# Antibody binding to a RelE/ParE family toxin

The target was a type II toxin-antitoxin system RelE/ParE family toxin from unclassified Alphaproteobacteria.

Target sequence: MTSVRWTHSARRDYRNVLEWLNDRNPTAATRTADRIDDRLALLARMPQMGRSGRVEGTRELVISRTRYLVVYRFEETTDQILIVRLLHGAQRWPPG

Starting Fv, numbered sequentially along each chain: VH: QVQLVQSGAEVKKPGSSVKVSCKTSGGSIGLYYLNWVRQAPGQGPEWMGRVRLHNGNTNYAQKFQGRITITADKSTSTAYMELSSLTSEDTAIYYCARQSRLTAPFALDYWGQGTLVTVSS VL: QSVLTQPPSASGTPGQRVTISCSGSSSNIGSGDVNWYQHLPGTAPKLLMSSDDDRPSGVPARFSGSKSGTSASLAISGLRSEDEADYYCASAEYRTNDGVFGGGTKLTVL

Structure prediction before any mutation:
Amino acid sequence: MTSVRWTHSARRDYRNVLEWLNDRNPTAATRTADRIDDRLALLARMPQMGRSGRVEGTRELVISRTRYLVVYRFEETTDQILIVRLLHGAQRWPPG
Amino acid sequence: QVQLVQSGAEVKKPGSSVKVSCKTSGGSIGLYYLNWVRQAPGQGPEWMGRVRLHNGNTNYAQKFQGRITITADKSTSTAYMELSSLTSEDTAIYYCARQSRLTAPFALDYWGQGTLVTVSS
Amino acid sequence: QSVLTQPPSASGTPGQRVTISCSGSSSNIGSGDVNWYQHLPGTAPKLLMSSDDDRPSGVPARFSGSKSGTSASLAISGLRSEDEADYYCASAEYRTNDGVFGGGTKLTVL
């Protein structure tokens, strides 16, 4: 099973999303956290399931039944996934 | 504001079981795991398992598979850890501890006061 | 045996800098974060450092952490008598997220 790591930016994205949801609807926050975590567990078994990303060297995974998208890198030589960002569907990517 | 309150000390005979409770208050139960960690005299802490309070899903350390059961009562925000087939080597202080889903893996930010379980003949 | 290796004891005099080491493997420290706990007997353990070098609110700035490869270090500068405690490092096994701990270091302030 491929290992999954998070950048500091991605951890901050995850926190910001869930805190925002939790302030408005704690049940939705919990459901969204479960959906993200479950999808990433699948990604660990199938690291190339995401589409080729808009940024070179990245892949993108839609989190089903949410408006969120995970941007990640897969390093085949070390069998590692690096989660780079967690984006809401309305966010611009890449910046600029 | 976050508190974890555990049940009191227990004295048990070899071969019996113990069930320790951990009641949580404060925070959103969906955004953290509750972990069980024990520490025997003269030993380092040992992770036993965790539960998601909102749905009861568990992970157990391999060493305790077959002897441990962790359950959750969402309505009372309480988790229970039951350890069966006790031996004297299970004598330890048992802690519950909160792990936020929003921070680094295995960062246990709040701990219960501990429950001493003594196993003796 | 503890999964992570720490020296069983450390000591220093007030005002000194003391470091406490923690050794793991590629499956835990080498692939993830390291957290540190301070434990005063008779009290609950306290999260002292998270994510290798993040200091939780209320923890004095004289505590710092670092990580390199499969090893981590907790440093205490300006040592005070109240720092006398047990210190534990912790991490998670990467594939399972099982928690793993060091055996602890008893810090004595002379």

All structures and binding outcomes described here were computed, not measured.

## CDR-H1 and CDR-H3 along the helices

Incorporating H:S28L, H:Y33I and H:T103V was predicted to reduce affinity (H: and L: mark the binder's heavy and light chains; unprefixed residues are the target's). H:S28 had hydrogen-bonded to N22, which a leucine side chain cannot do, but the complex could not be modelled reliably, leaving the cause open.

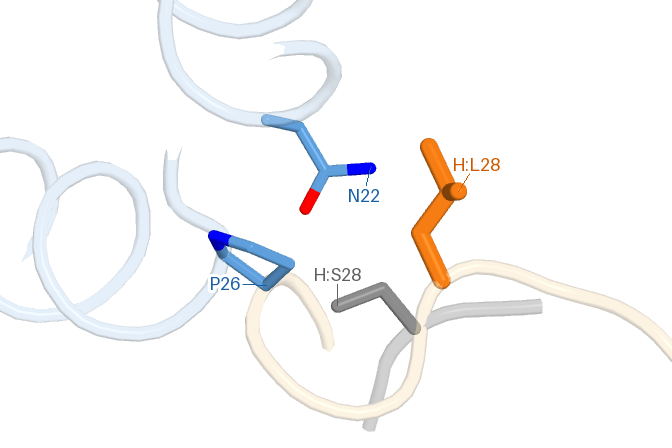
H:S28L near N22 and P26, with the old side chain gray, the new one orange and target residues blue. These views use one predicted model apiece and draw its polar contacts as dashes; only those that persist from model to model count as bonds in the text.

The variant with H:S28N, H:A104S and L:D54E was predicted to bind more tightly and became the parent sequence. Asparagine kept the N22 hydrogen bond and also bonded to T30 and the P26 backbone, plausibly because its amide both donates and accepts. The other new residues only grazed R11 and H8.

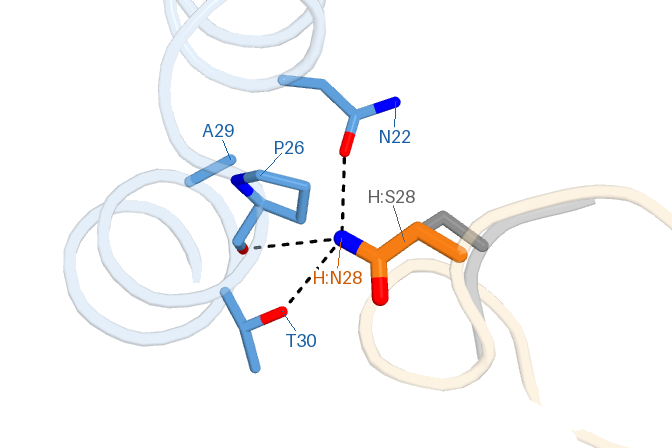
H:S28N beside N22, P26, A29 and T30.

The H:G30A, H:T103V and L:E54F substitutions sharply reduced predicted affinity. The old residues had brushed T30, R11 and H8, respectively, and no dependable structure emerged to show what replaced those contacts.

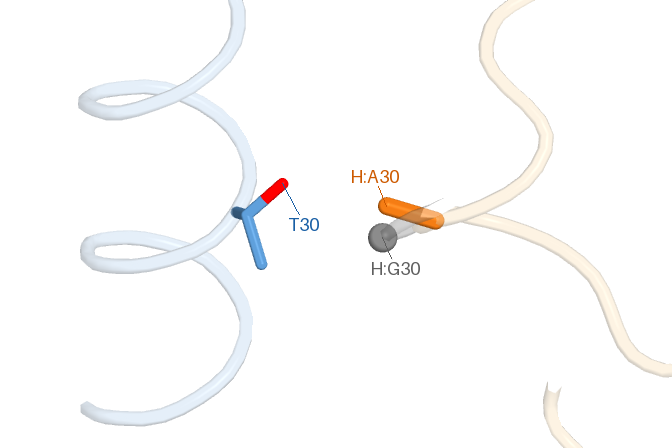
H:G30A near T30.

For the H:G30E, H:L102R and L:Y94F variant, computed binding deteriorated greatly. H:L102 had rested against L18, and L:Y94 against the target's N-terminus. A charge beside greasy L18 may have been costly, though the binding geometry was again uncertain.

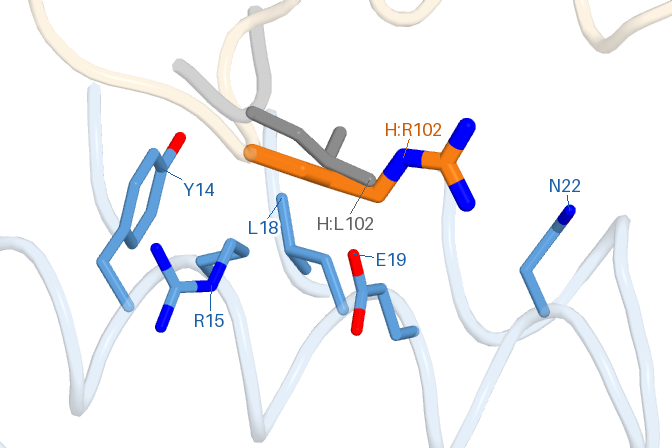
H:L102R near Y14, R15, L18 and E19.

Incorporating H:L102W and L:E93D was predicted to boost affinity, and both were kept. Where leucine had met only L18, the broad indole spanned Y14, R15 and L18, a surface suited to an aromatic ring. Position L:93 made no lasting contact. Elsewhere, H:L31 reached L18, H:Y33 bonded to D37 and L:D33 paired with R5, while H:P105 left R11.

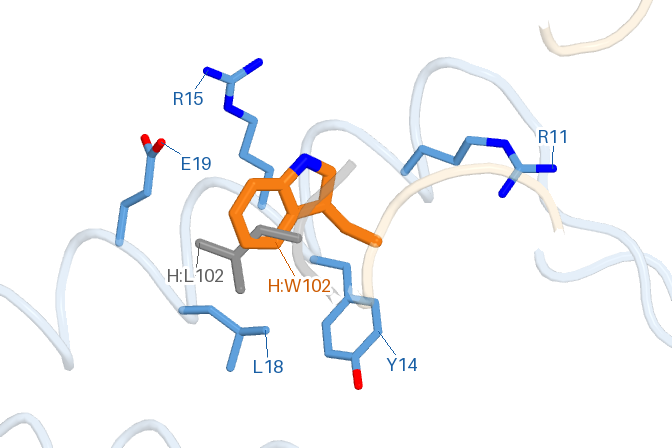
H:L102W beside Y14, R15 and L18.

The variant with H:N57E, H:T103L and L:R95S was predicted to be on par with the parent sequence and was not retained. Position H:103 bonded to R11 through its backbone with either side chain, and the other two stayed clear of the target. Light-chain hydrogen bonds to H8 and R11 appeared, but H:W102 lost L18.

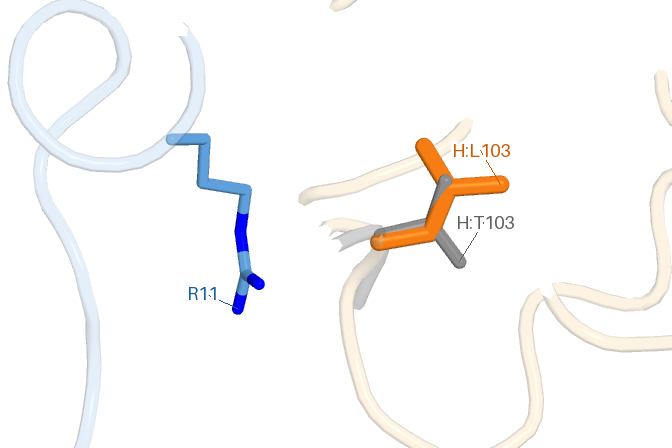
H:T103L beside R11.

## The surface around L18 and N22

The H:L31F and H:W102Y substitutions lowered predicted affinity. Phenylalanine still met L18, N22 and A29, and tyrosine still covered Y14, R15 and L18, although H:Y33 lost its bond to D37. Touching the same residues apparently did not ensure an equally good fit.

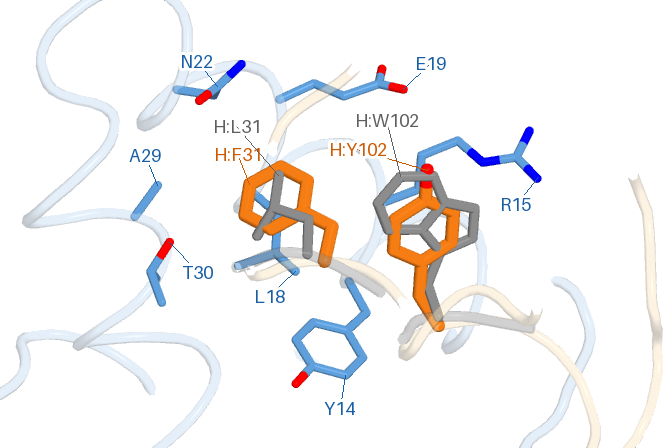
H:W102Y and H:L31F near Y14, R15, L18, N22 and A29.

For the H:N28T and H:L31I variant, modelled binding weakened. Isoleucine kept leucine's partners, but the shorter threonine held only N22, giving up T30 and the P26 backbone. Those missing hydrogen bonds offered the likeliest explanation.

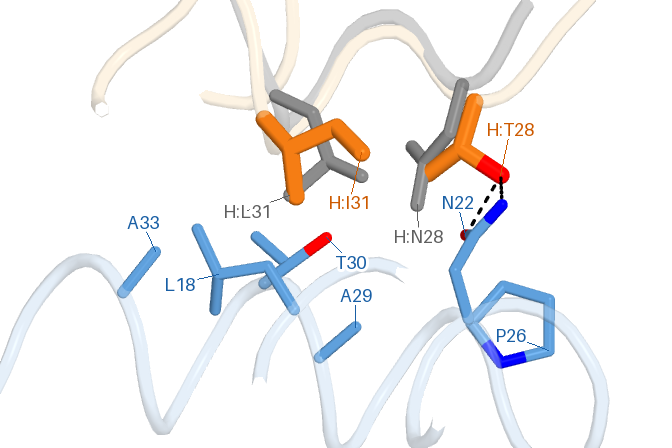
H:L31I and H:N28T near L18, N22, P26 and T30.

## From R11 to the acidic pair D34 and D37

Incorporating H:Y33L, H:T103L and L:G32S was predicted to raise affinity, giving a new parent sequence. H:L103 preserved the backbone bond to R11, L:S32 skimmed R5 as glycine had, and L:D53 gained a hydrogen bond to H8. Yet H:L33 gave up the bond to D37 and H:W102 slipped off L18, so the contacts did not readily explain the gain.

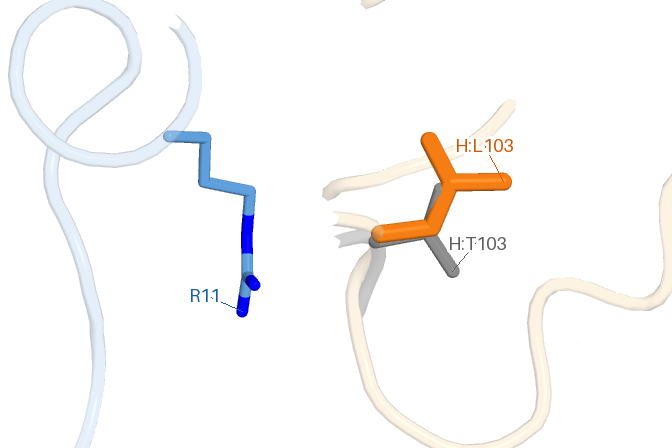
H:T103L next to R11.

The variant with H:R101L, L:D52N and L:Y94F was expected to roughly match the parent sequence, which was left unchanged. This was surprising, because the salt bridges from H:R101 to D34 and D37, H:R52 to D37 and L:D52 to R5 all vanished. H:L101 settled against Y14 and H:W102 regained L18, so hydrophobic contact may have compensated. L:F94 stayed against S3.

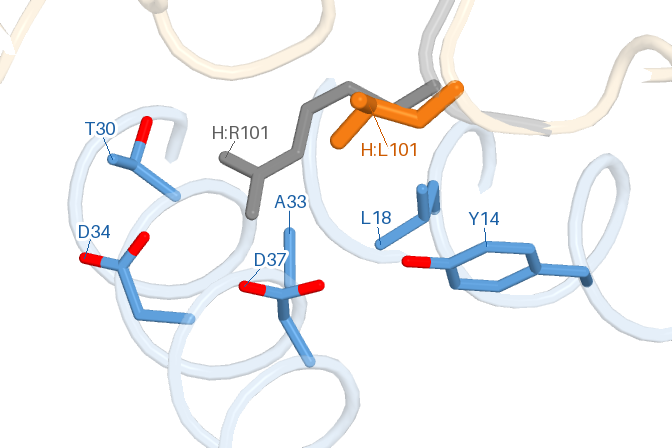
H:R101L near Y14, A33, D34 and D37.

The H:L31Y and H:N55I substitutions reduced expected affinity. Tyrosine kept leucine's partners and added a hydrogen bond to the L18 backbone, while H:I55 lost a faint contact with D34. As with phenylalanine, a ring may have fitted position H:31 less well than leucine.

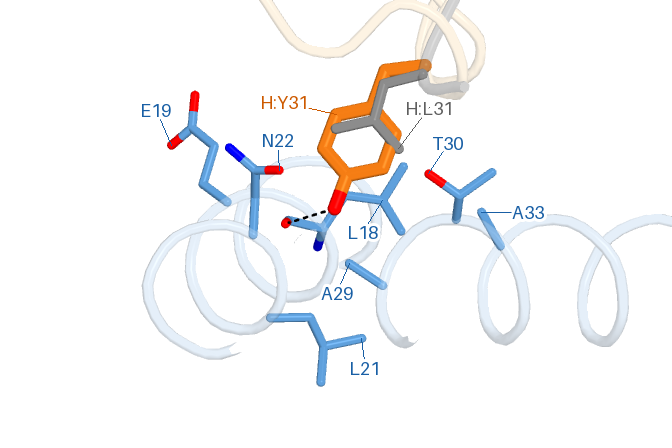
H:L31Y beside L18, N22 and A29.

For the H:H54R, H:S104F and L:S51Y variant, predicted binding declined. Arginine turned a hydrogen bond with D34 into a salt bridge, phenylalanine spread over W6, R11 and Y14, and tyrosine engaged H8 and R11. However, the backbone bonds to R11 from H:W102 and H:L103 gave way to one from H:F104, suggesting that the added bulk had shifted CDR-H3.

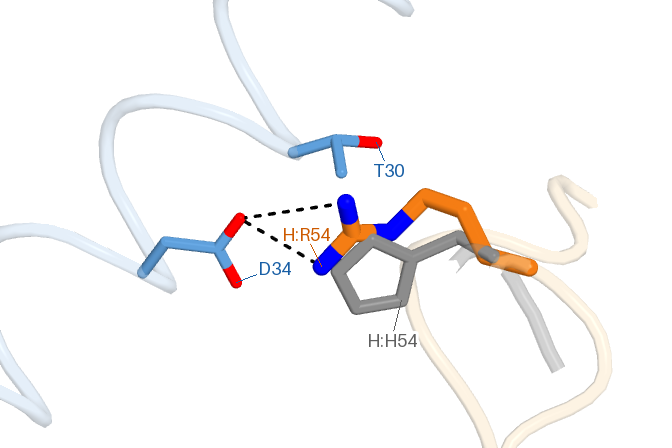
H:H54R beside T30 and D34.

## Loop backbones in CDR-H1, CDR-H3 and CDR-L1

Incorporating H:L31P, L:G30P and L:S32L was predicted to cut affinity severely. H:L31 had nestled among L18, N22 and A29, while the light-chain residues had grazed Q80 and R5. The prolines may have distorted their loops, but no trustworthy complex was obtained.

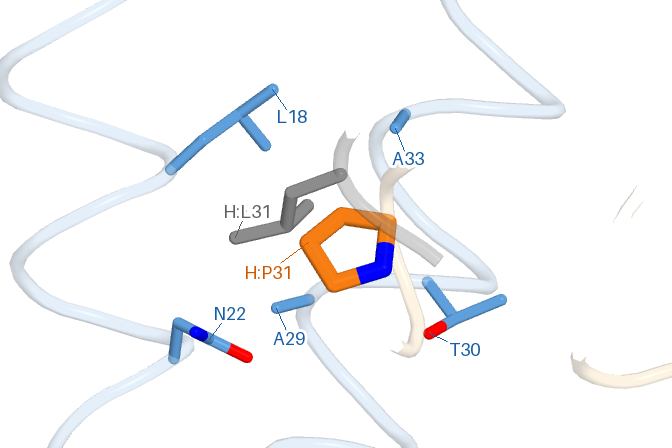
H:L31P near L18, N22 and A29.

The variant with H:G30R, H:L103P and L:S51K was modelled as a much looser binder than the parent sequence. Proline, which lacks a backbone NH, lay against W6, R11 and Y14, but neither it nor H:W102 bonded to R11. H:R30 pressed against T30 as H:H54 lost it, and L:K51 brought a positive charge close to R15, where repulsion would be expected.

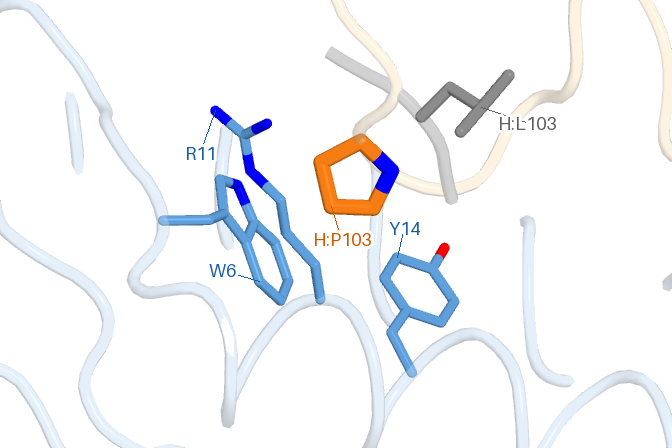
H:L103P beside W6, R11 and Y14.

The H:W102L and L:S32G substitutions, both reversions, weakened predicted binding. Leucine sat further along the helix, against R15, L18 and E19, abandoning Y14 and moving its backbone bond from R11 to R15. H:L31 lost L18 and A29, and L:G32 no longer reached R5.

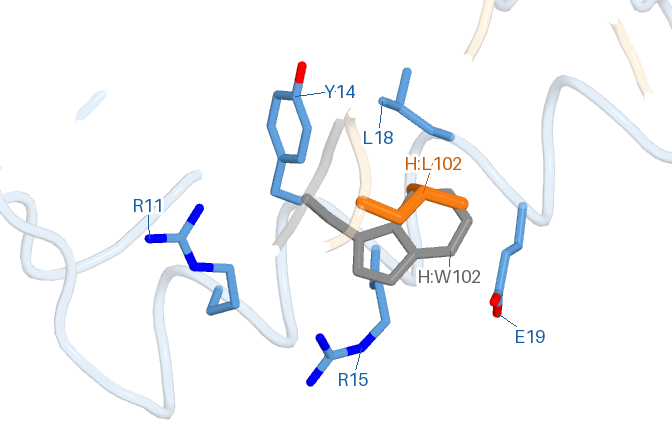
H:W102L near R11, Y14, R15, L18 and E19.

For the H:G30N and L:S32D variant, computed affinity fell steeply. H:N30 hydrogen-bonded to T30, but H:N28 lost both T30 and the P26 backbone, as though the newcomer had displaced it. L:D32 remained only marginally in contact with R5 despite its complementary charge.

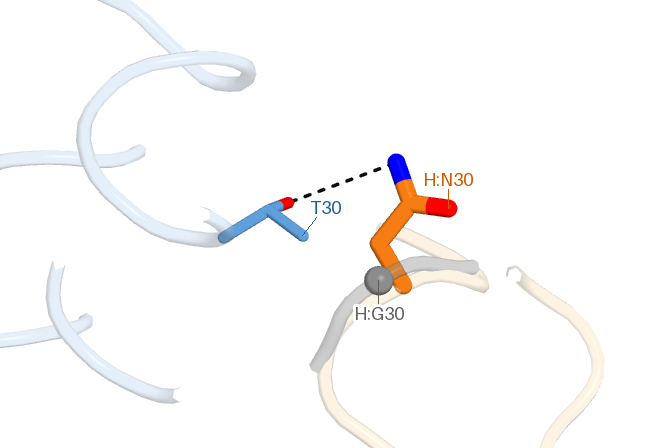
H:G30N beside T30.

## CDR-H3 at Y14 and R15

Incorporating H:W102D, L:S32W and L:D53K was predicted to reduce affinity greatly. The small, charged aspartate scarcely reached the surface that tryptophan had covered, and the CDR-H3 backbone bonds to R11 disappeared. L:K53 lost the hydrogen bond to H8, and L:W32 merely brushed V4.

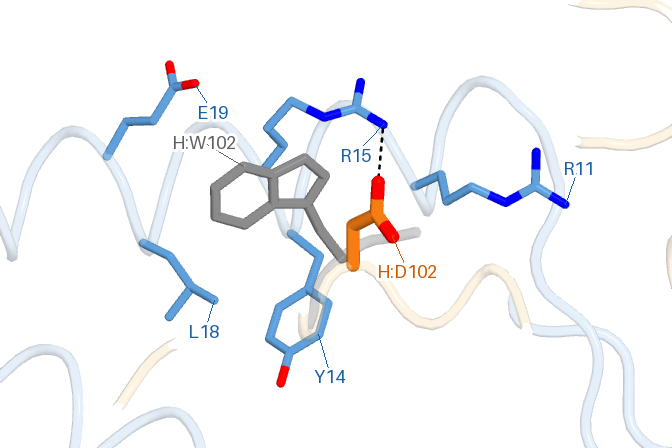
H:W102D near R11, Y14 and R15.

The variant with H:W102L and H:L103S was expected to bind more loosely than the parent sequence. Leucine met only L18, serine made no persistent contact, and the backbone bonds to R11 were lost again. This was consistent with tryptophan helping to seat the whole loop.

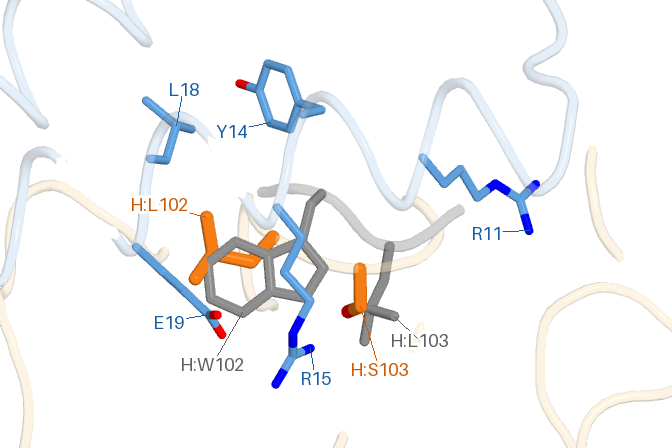
H:W102L and H:L103S near R11, Y14, R15 and L18.

## What the target asks of a binder

The best design carried H:S28N, H:Y33L, H:L102W, H:T103L, H:A104S, L:G32S, L:D54E and L:E93D. It was predicted to bind far better than the starting Fv, with a confidently modelled interface.

Final sequence: VH: QVQLVQSGAEVKKPGSSVKVSCKTSGGNIGLYLLNWVRQAPGQGPEWMGRVRLHNGNTNYAQKFQGRITITADKSTSTAYMELSSLTSEDTAIYYCARQSRWLSPFALDYWGQGTLVTVSS VL: QSVLTQPPSASGTPGQRVTISCSGSSSNIGSSDVNWYQHLPGTAPKLLMSSDDERPSGVPARFSGSKSGTSASLAISGLRSEDEADYYCASADYRTNDGVFGGGTKLTVL

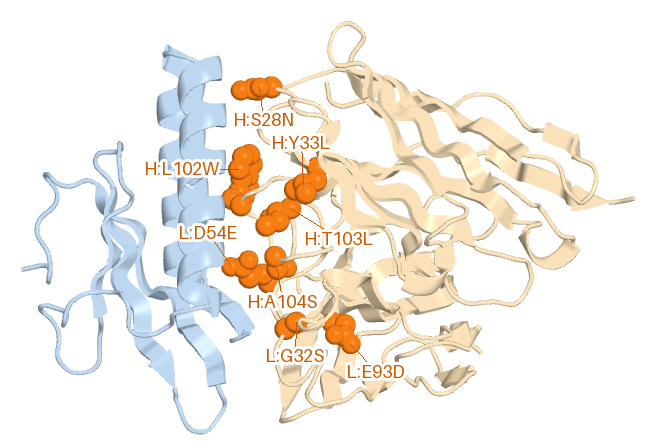
The final complex, with the target pale blue, the binder pale orange and side chains that differ from the start as orange spheres.

Because changes always came in groups, preferences at single positions remained inferences. On the helices, the predictions favored tryptophan at H:102 over Y14 and R15, with the H:102 and H:103 backbones bonded to R11. They also favored leucine at H:31 against L18, N22 and A29, and asparagine at H:28 linking N22, P26 and T30.

Complementary polar groups completed the interface: H:R52, H:H54 and H:R101 faced D34 and D37, while the acidic L:D33, L:D52, L:D53 and L:E54 served R5, R11 and H8. Some salt bridges seemed replaceable by hydrophobic contact.

The predictions argued against replacing glycine at H:30, a charge at H:102, aromatics at H:31, and prolines in the contacting loops. Variants with valine at H:103, or with lysine facing the target's basic patch, also fared poorly. Extra contacts tended not to help when they came at the expense of the existing hydrogen bonds from CDR-H1 and CDR-H3.